Biochemist: A proline sits among the strand residues at the binding site of our target, a Bacteroidota protein containing the C-terminal domain of gliding motility-associated protein GldM.

The target sequence: MAATASLVAQSQKKEEAKAEDKSKMKPKAKPIPTYLGNSDLSSGMISKELFDSLLMQGVTSKDSAGRPYKVANFLFTYGERNLYEDSIGNPMILVDYLSEFCNGDTLTTFLKKNVPERSKAGDTVIFDQITVVSPEGKGASGKFMKFVLTK

The starting 90-residue minibinder: QTFREILRKMTREEVKRLWRLLMRLAEEAKEEDMEEKFRILDLAFEIVESLISGEVPEGEDSEENFREVAEYIKENFPELYEEFMEILRQ

Structure prediction before any mutation:
């Protein structure tokens, strides 16, 4: 219980700091849409099978006009639901988080191997701190994505 | 007898015995049986979620998963299958 609350607060704190920085710089800057692989999926529920397939393709980005942006880097967070036993022998479910910075538009070799092998329905994945580059070469922020795996 | 009916009858102690058995089985499953390992883990999560929430799983997916796990245990771990069925009162 305490560990879960701490992880949520940590995630919320990171999001708030990021939002504040953007707010101070330019009030009208909108993040550029991002997607999982060559798909239209940006956040939400996704089956384990589809997720594993699209994950290998990395992160893509395009604006509302369909112009492709290059994804330069992002932070990937995997939230694994695990079964634990409390001090009196009762089972409980806690989420263990692993975050790794990815240079480029695809996951690291480690994540490409380990996330498909470990992930299951109920687990969470987060793509944040996404940096994209316009066709003109200008940097921008990519839209945050959160997925919950389903069967 | 369906998985839902079995789960409704289980005591907290029986649920604890079952999930420990399932976690042990998932650990002992062969490396090439990753799909079966996930099914065993799914079943373990379902019974623990049921214990925590007080609700039983619904739908044919849970019933099918239960049958496939039971069949895998019967074929590959016959001694543990006897324990598995004893816990389920079968």
């Amino acid at each position: 219980m305490a560990a879960t609350a701490s992880l949520v607060a940590q995630s919320q704190k990171k999001e708030e700091a990021k939002a504040e920085d953007k707010s101070k710089m330019k009030p009208k800057a909108k993040p550029i849409p991002t997607y999982l692989g060559n798909s239209d999926l940006s956040s939400g529920m996704i089956s384990k099978e589809l997720f594993d397939s699209l994950l290998m393709q990395g992160v893509t980005s395009k604006d509302s006009a369909g112009r492709p942006y290059k994804v330069a880097n992002f932070l990937f967070t995997y939230g694994e639901r695990n079964l634990y036993e409390d001090s009196i022998g009762n089972p409980m479910i806690l989420v263990d988080y692993l975050s790794e910075f990815c240079n480029g538009d695809t996951l690291t070799t480690f994540l490409k191997k380990n996330v498909p092998e470990r992930s299951k329905a109920g687990d969470t994945v987060i793509f944040d701190q996404i940096t994209v580059v316009s066709p003109e070469g200008k940097g921008a922020s990519g839209k945050f994505m959160k997925f919950v795996l389903t069967k | 007898q369906t998985f839902r009916e079995i789960l409704r009858k289980m005591t907290r102690e029986e649920v604890k015995r079952l999930w420990r058995l399932l976690m042990r089985l998932a650990e002992e499953a062969k490396e090439e049986d990753m799909e079966e390992k996930f099914r065993i883990l799914d079943l373990a999560f379902e019974i623990v979620e049921s214990l925590i929430s007080g609700e039983v799983p619904e739908g044919e997916d849970s019933e099918e998963n239960f049958r496939e796990v039971a069949e895998y245990i019967k074929e590959n771990f016959p001694e543990l299958y006897e324990e598995f069925m004893e816990i389920l009162r079968q």

Structural biologist: That is the target's Pro91, which the binder meets with its second and third helices. Every structure and binding change here is a computational prediction, not an observation.

Biochemist: Binder Arg20 forms a salt bridge with target Glu85 and hydrogen-bonds to the Gly89 backbone. Phe45 lies against target Arg81, Asn82, Leu83, Ile93 and Lys120. What is the outcome of Arg20Gly with Phe45Trp?

Structural biologist: Predicted binding is impaired. No reliable pose emerges. Glycine gives up the salt bridge and may loosen helix 2, but neither substitution is isolated.

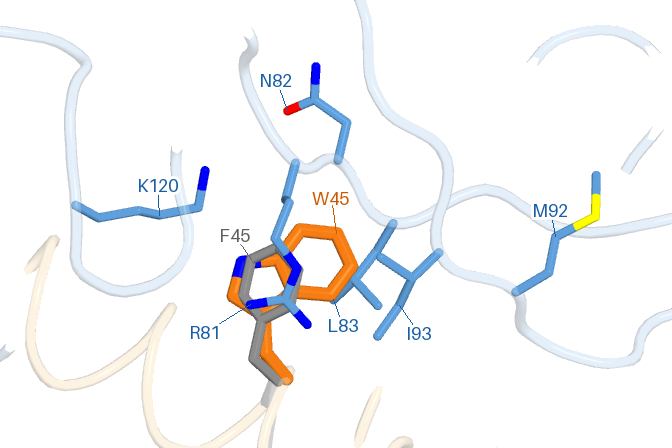
Phe45Trp laid onto the earlier pose near target Leu83 and Ile93, with the old side chain gray, the new one orange and target residues blue. These views use one predicted model apiece and draw its polar contacts as dashes; only those that persist from model to model count as bonds in the text.

Biochemist: Binder Glu31 has no stable target contact, while Phe38 rests on target Glu117 through Lys120. Would Glu31Lys with Phe38Arg give me a better binder?

Structural biologist: Yes, by prediction, so both carry forward. Arg38 hydrogen-bonds to the target's Glu117 backbone, Lys31 makes no lasting contact, and Trp19 gains target Tyr84. Arginine may suit that polar stretch better, though the credit is shared.

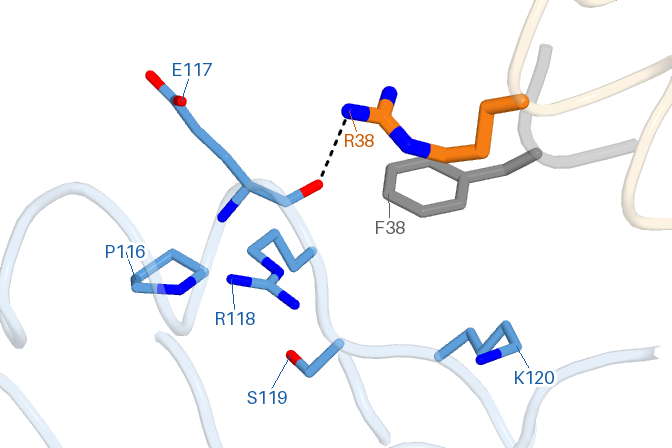
Phe38Arg beside target Pro116 through Lys120.

Biochemist: Binder Trp19 touches target Tyr84, Glu85 and Pro91, and Ile52 grazes target Ile93. How would you categorise Trp19Phe with Ile52Arg?

Structural biologist: Affinity-enhancing in the model, and both are kept. Phe19 trades Tyr84 for target Leu83, and Val48 gains target Met92. Arg52 still only grazes Ile93, and Arg38 loses its hydrogen bond. The smaller ring may seat the helices better.

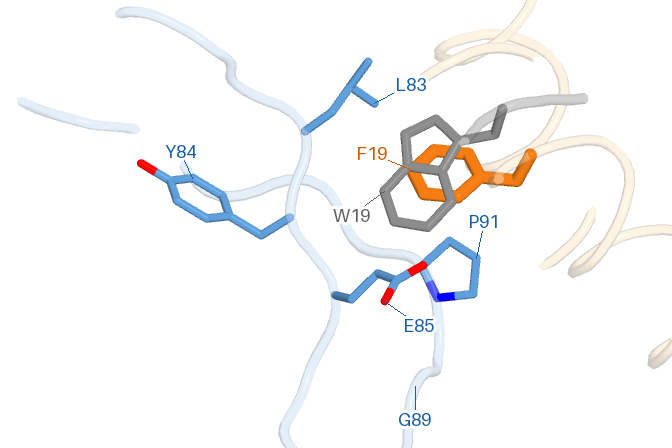
Trp19Phe among target Leu83, Tyr84, Glu85 and Pro91.

Biochemist: Phe19 now covers target Leu83, Glu85 and Pro91, and binder Glu49 pairs with target Arg81. Does Phe19Leu with Glu49Asp impair binding?

Structural biologist: Yes, severely, in the prediction. The binder finds no convincing placement. Both side chains shrink, so lost reach is a plausible cause.

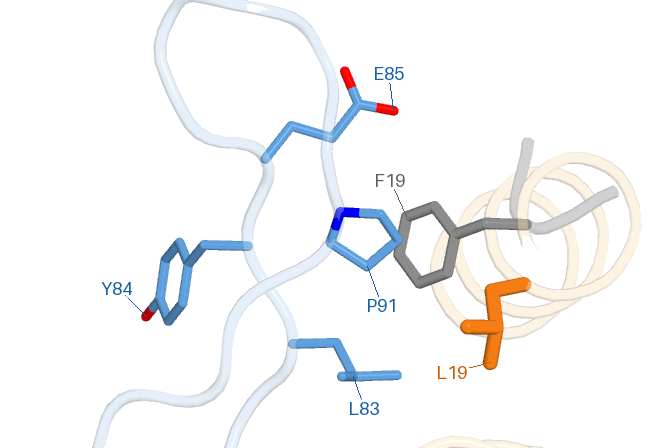
Phe19Leu near target Leu83, Glu85 and Pro91.

Biochemist: Binder Lys16 hydrogen-bonds to target Asn90 and touches Pro91, while Arg20 holds Glu85 and Gly89. Is binding diminished with Lys16Ala and Arg20Gln?

Structural biologist: Yes, computed binding is diminished. Ala16 loses contact, and Gln20 only brushes its partners. Neutral glutamine cannot form the salt bridge, which probably contributes.

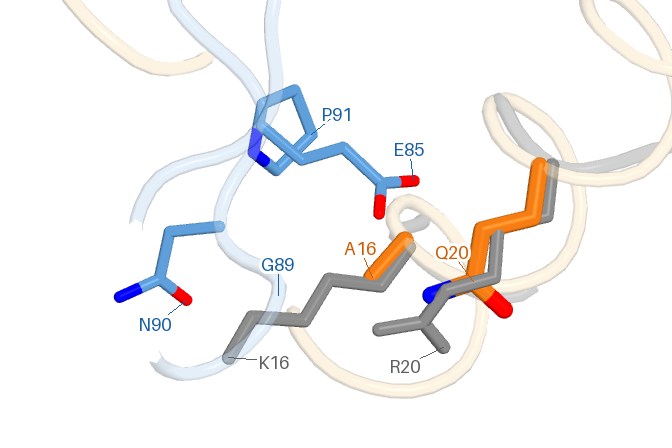
Lys16Ala and Arg20Gln facing target Glu85, Gly89, Asn90 and Pro91.

Biochemist: Binder Ala44 just reaches target Leu83. Characterise Ala44Glu together with Arg20Thr, which replaces Glu85's partner.

Structural biologist: Predicted binding is greatly impaired, with no dependable pose. Threonine is short and uncharged, and glutamate brings a charge beside a hydrophobic leucine. Either could be costly.

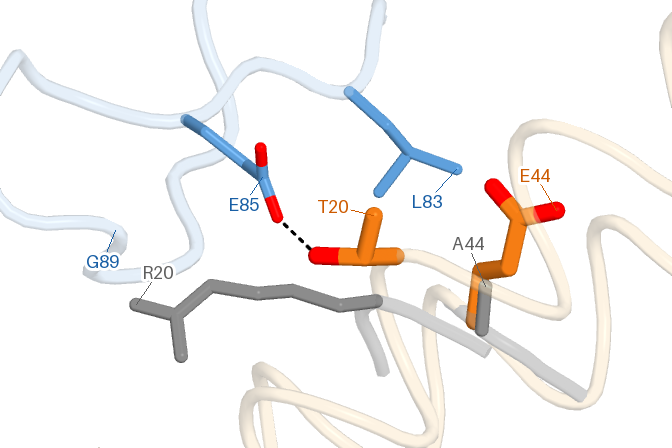
Arg20Thr and Ala44Glu near target Leu83, Glu85 and Gly89.

Biochemist: Binder Met23 leans on target Leu83, which Leu41 grazes. Would ordering Met23Arg with Leu41Ile improve on the best design so far?

Structural biologist: No, expect a worse binder. Arg23 still meets Leu83, Ala44 settles against it, and Ile41 reaches target Lys120. The contacts don't explain the loss, though charge near Leu83 may be unwelcome.

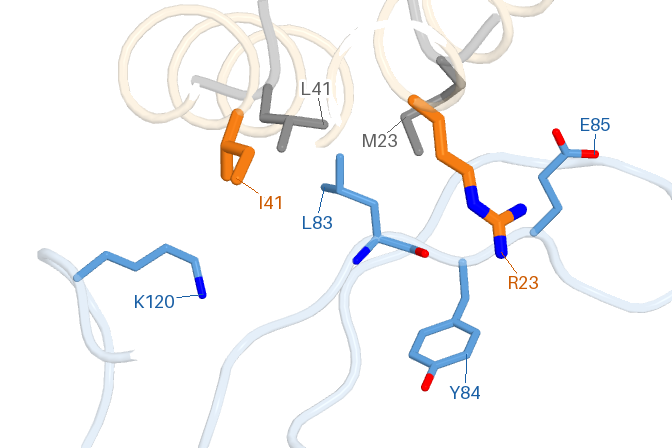
Met23Arg and Leu41Ile around target Leu83, Tyr84, Glu85 and Lys120.

Biochemist: Binder loop residue Asp61 skims target Lys151. Which category fits Asp61Asn with Arg20Leu, at the Glu85 salt bridge?

Structural biologist: Strongly affinity-reducing, as modelled. Leu20 touches Glu85 without the bridge or the Gly89 hydrogen bond, and Phe19 loses Glu85. Asn61 still skims Lys151, so losing arginine seems the likelier cause.

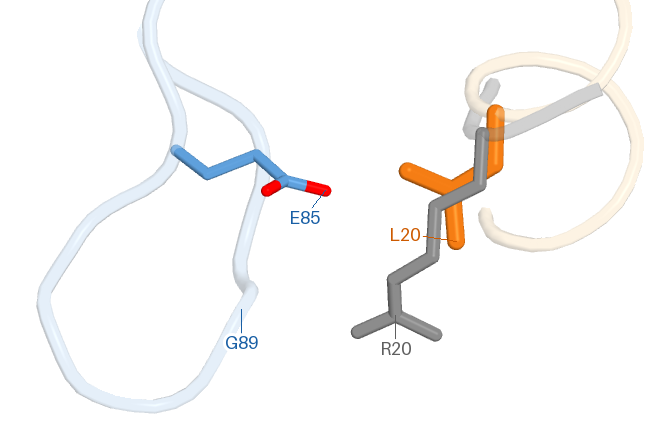
Arg20Leu beside target Glu85 and Gly89.

Biochemist: Binder Leu41 grazes target Leu83, Phe45 covers the patch around Leu83 and Ile93, and Leu51 sits on Pro91. Do Leu41His, Phe45Tyr and Leu51Ala impair binding?

Structural biologist: Yes, a large loss is predicted. The pose is uncertain. Adding polar groups while trimming a leucine probably erodes the hydrophobic face.

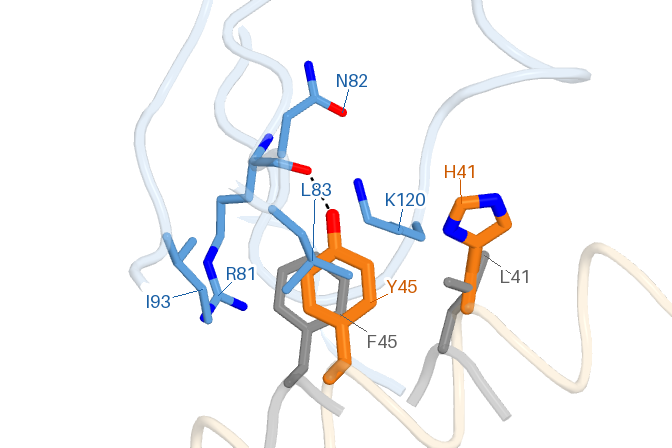
Phe45Tyr and Leu41His near target Arg81, Leu83, Ile93 and Lys120.

Biochemist: Is binding diminished by Arg20Glu, Phe45Tyr and Glu49Ser, changing the partners of target Glu85, the Leu83 patch and Arg81, respectively?

Structural biologist: Yes, sharply in the model, which cannot place the binder reliably. Both salt-bridging side chains are gone, and Glu20 would probably repel Glu85.

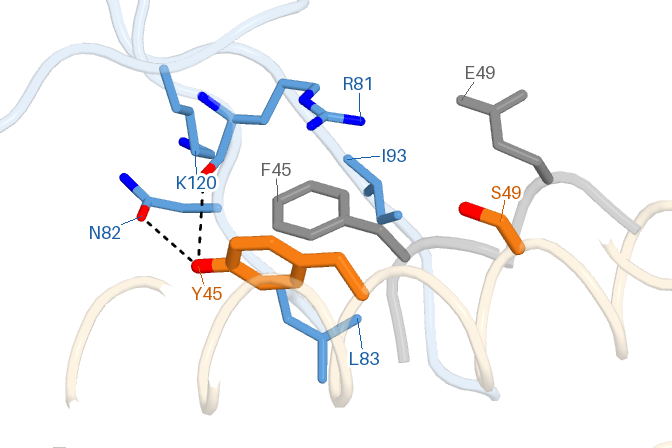
Phe45Tyr and Glu49Ser near target Arg81, Leu83 and Ile93.

Biochemist: Lys16 contacts target Asn90 and Pro91, and Arg52 brushes Ile93. What comes of Lys16Leu with Arg52Val?

Structural biologist: Much weaker predicted binding. Leu16 keeps only Pro91, and Val52 has no stable contact. The missing Asn90 hydrogen bond may matter, as may losing two positive charges.

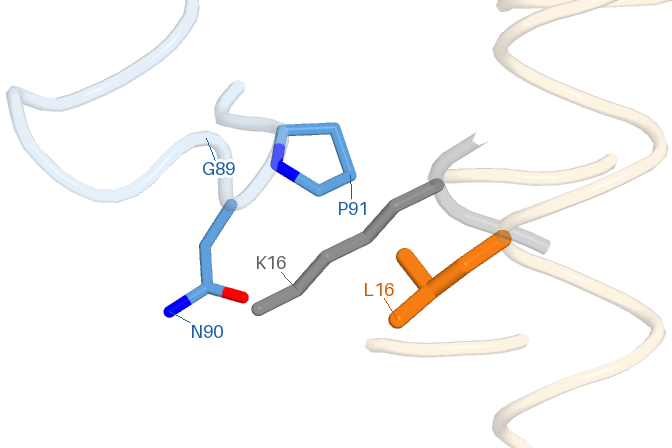
Lys16Leu beside target Gly89, Asn90 and Pro91.

Biochemist: Phe19 and Phe45 both touch target Leu83, and Arg20 pairs with Glu85. Would Phe19Asn, Arg20Lys and Phe45Tyr make a better binder?

Structural biologist: No, a far worse one is expected, with no trustworthy pose. Lysine keeps the charge, but asparagine gives up a ring and tyrosine adds a hydroxyl, so I cannot judge lysine alone.

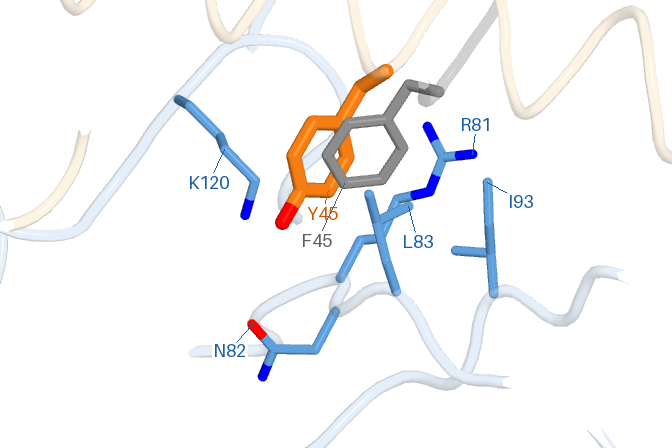
Phe45Tyr near target Asn82, Leu83 and Ile93.

Biochemist: Lys16 bonds to target Asn90, while Leu41 and Arg52 lightly touch Leu83 and Ile93. Categorise Lys16Leu, Leu41Pro and Arg52Trp together.

Structural biologist: Heavily affinity-reducing by prediction. No clear binding mode appears. Proline may distort helix 3, and leucine cannot supply lysine's hydrogen bond.

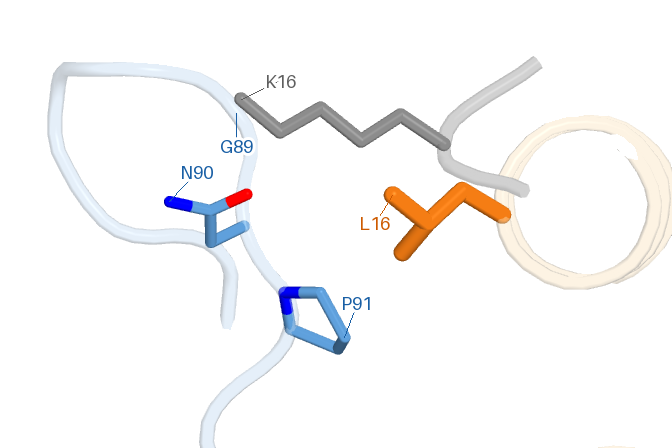
Lys16Leu near target Gly89, Asn90 and Pro91.

Biochemist: Glu49 bridges to target Arg81, and Arg52 borders Ile93. Does Glu49Asp with Arg52Val impair binding?

Structural biologist: Yes, modelled binding falls steeply. Asp49 keeps the bridge, Val52 meets Pro91, and Phe19 gains Tyr84. Lys16 swaps Asn90's hydrogen bond and Pro91 for target Ile88 and Gly89, while Arg20 loses Gly89. The contacts alone don't explain so large a drop.

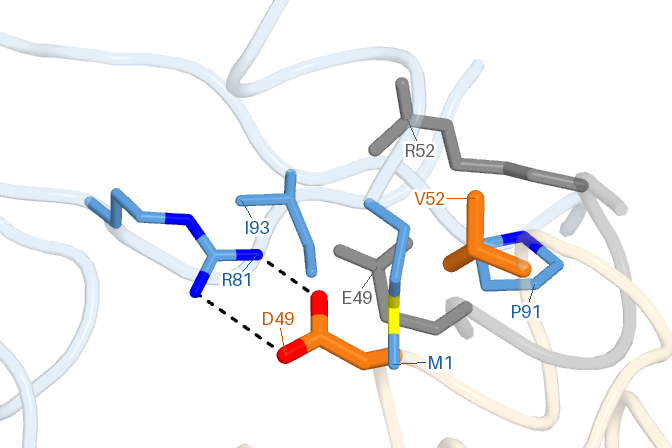
Glu49Asp and Arg52Val near target Arg81, Pro91 and Ile93.

Biochemist: Phe19 lies over target Pro91, Phe45 over Ile93, and they share Leu83. Is binding diminished with Phe19His and Phe45Lys?

Structural biologist: Yes, greatly, according to the model. The placement is unreliable. Polar side chains probably cover these hydrophobic residues poorly.

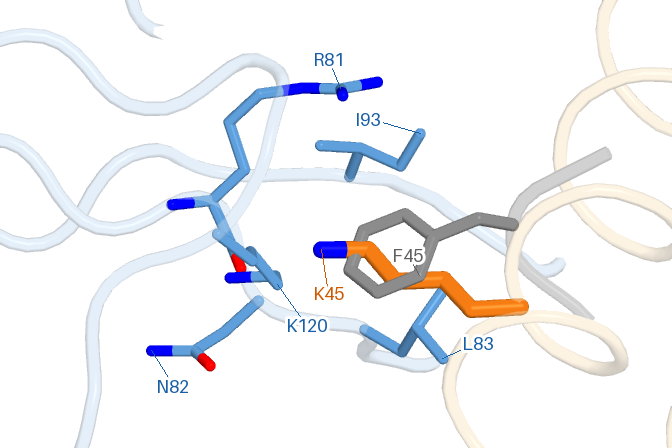
Phe45Lys laid onto the earlier pose near target Arg81, Leu83 and Ile93.

Biochemist: Binder Lys37 has no stable contact, Leu41 grazes target Leu83, and Phe45 spans Arg81, Asn82, Leu83, Ile93 and Lys120. Characterise Lys37Tyr, Leu41Phe and Phe45Trp together.

Structural biologist: Predicted binding is greatly improved, and all three carry forward. The pose shifts: Phe41 takes over Phe45's patch, Trp45 rests on Ile93, and Tyr37 hydrogen-bonds to Asn82 and touches Lys120. Lys16 trades Pro91 for Ile88 and Gly89, and Met23 gains Tyr84. The Glu49 salt bridge and Arg20's Gly89 bond are lost. Broader aromatic coverage probably outweighs that. Trp45 fared poorly alongside Gly20, so context seems to matter.

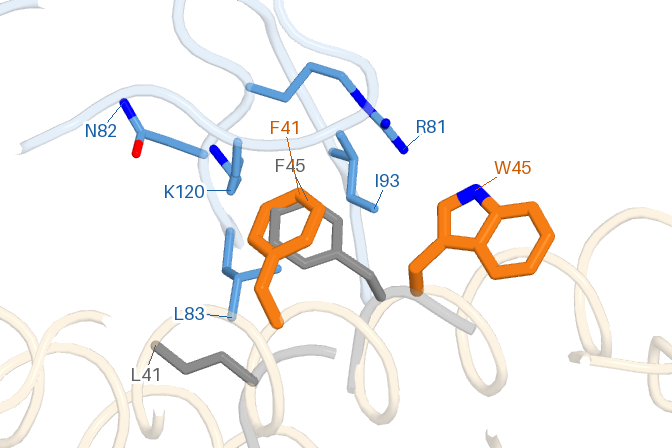
Phe45Trp and Leu41Phe against target Arg81, Asn82, Leu83, Ile93 and Lys120.

Biochemist: Phe19 still covers target Leu83, Glu85 and Pro91, and binder Val48 touches Pro91, Met92 and Ile93. Would ordering Phe19Leu with Val48Asn give me a better binder?

Structural biologist: No, the prediction is a far worse one. Leu19 retains only Pro91, and Asn48 only Ile93. Met23 picks up Pro91, but Lys16 loses contacts along target Ile88 to Asn90. Thinner hydrophobic packing is the likely reason.

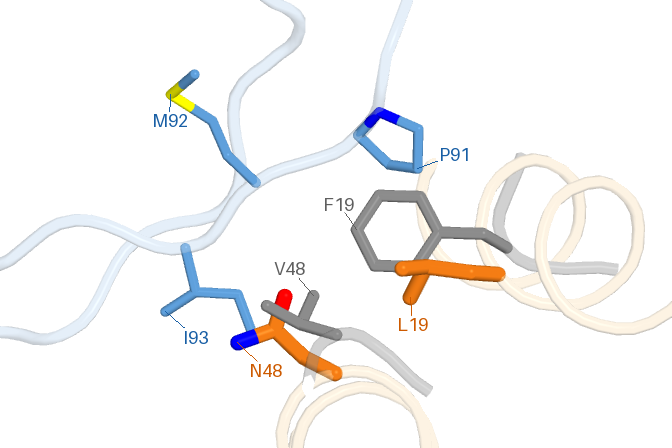
Phe19Leu and Val48Asn near target Pro91, Met92 and Ile93, with the old binder laid onto the new pose.

Biochemist: Which design is best overall?

Structural biologist: The one combining Trp19Phe, Glu31Lys, Lys37Tyr, Phe38Arg, Leu41Phe, Phe45Trp and Ile52Arg. It is predicted to bind far better than the start, with a confidently modelled interface.

Its sequence: QTFREILRKMTREEVKRLFRLLMRLAEEAKKEDMEEYRRIFDLAWEIVESLRSGEVPEGEDSEENFREVAEYIKENFPELYEEFMEILRQ

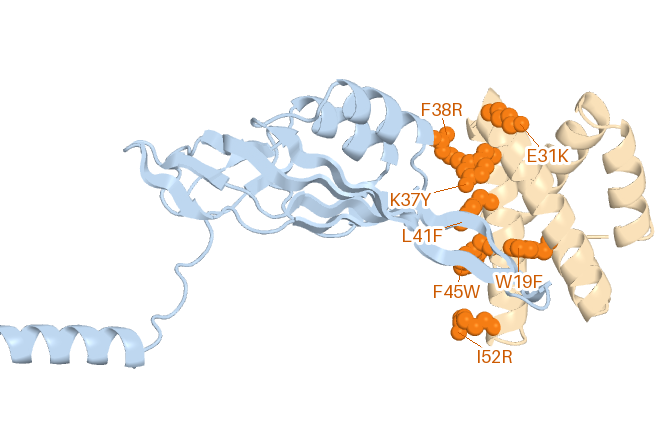
The whole final complex, with the target pale blue, the binder pale orange and side chains that differ from the start as orange spheres.

Biochemist: So what does this target want from a binder?

Structural biologist: The predictions favor hydrophobic cover over target Leu83, Pro91 and Ile93: aromatic rings at binder positions 19, 41 and 45, supported by Met23, Ala44, Val48 and Leu51. Around that, they favor Arg20 against target Glu85, Lys16 hydrogen-bonding near Asn90, Tyr37 at Asn82, and Arg38 along the Glu117 and Ser119 backbone. Binder Lys30 also pairs with target Glu80, and Asp42 and Asp61 with Lys151, while the Arg81 salt bridge appears dispensable in the shifted pose.

Substitutions always come in groups here, so individual preferences are inferences. Still, the predictions argue against replacing Arg20 or Lys16, shrinking Phe19, putting proline in helix 3, or bringing polar side chains into the hydrophobic centre.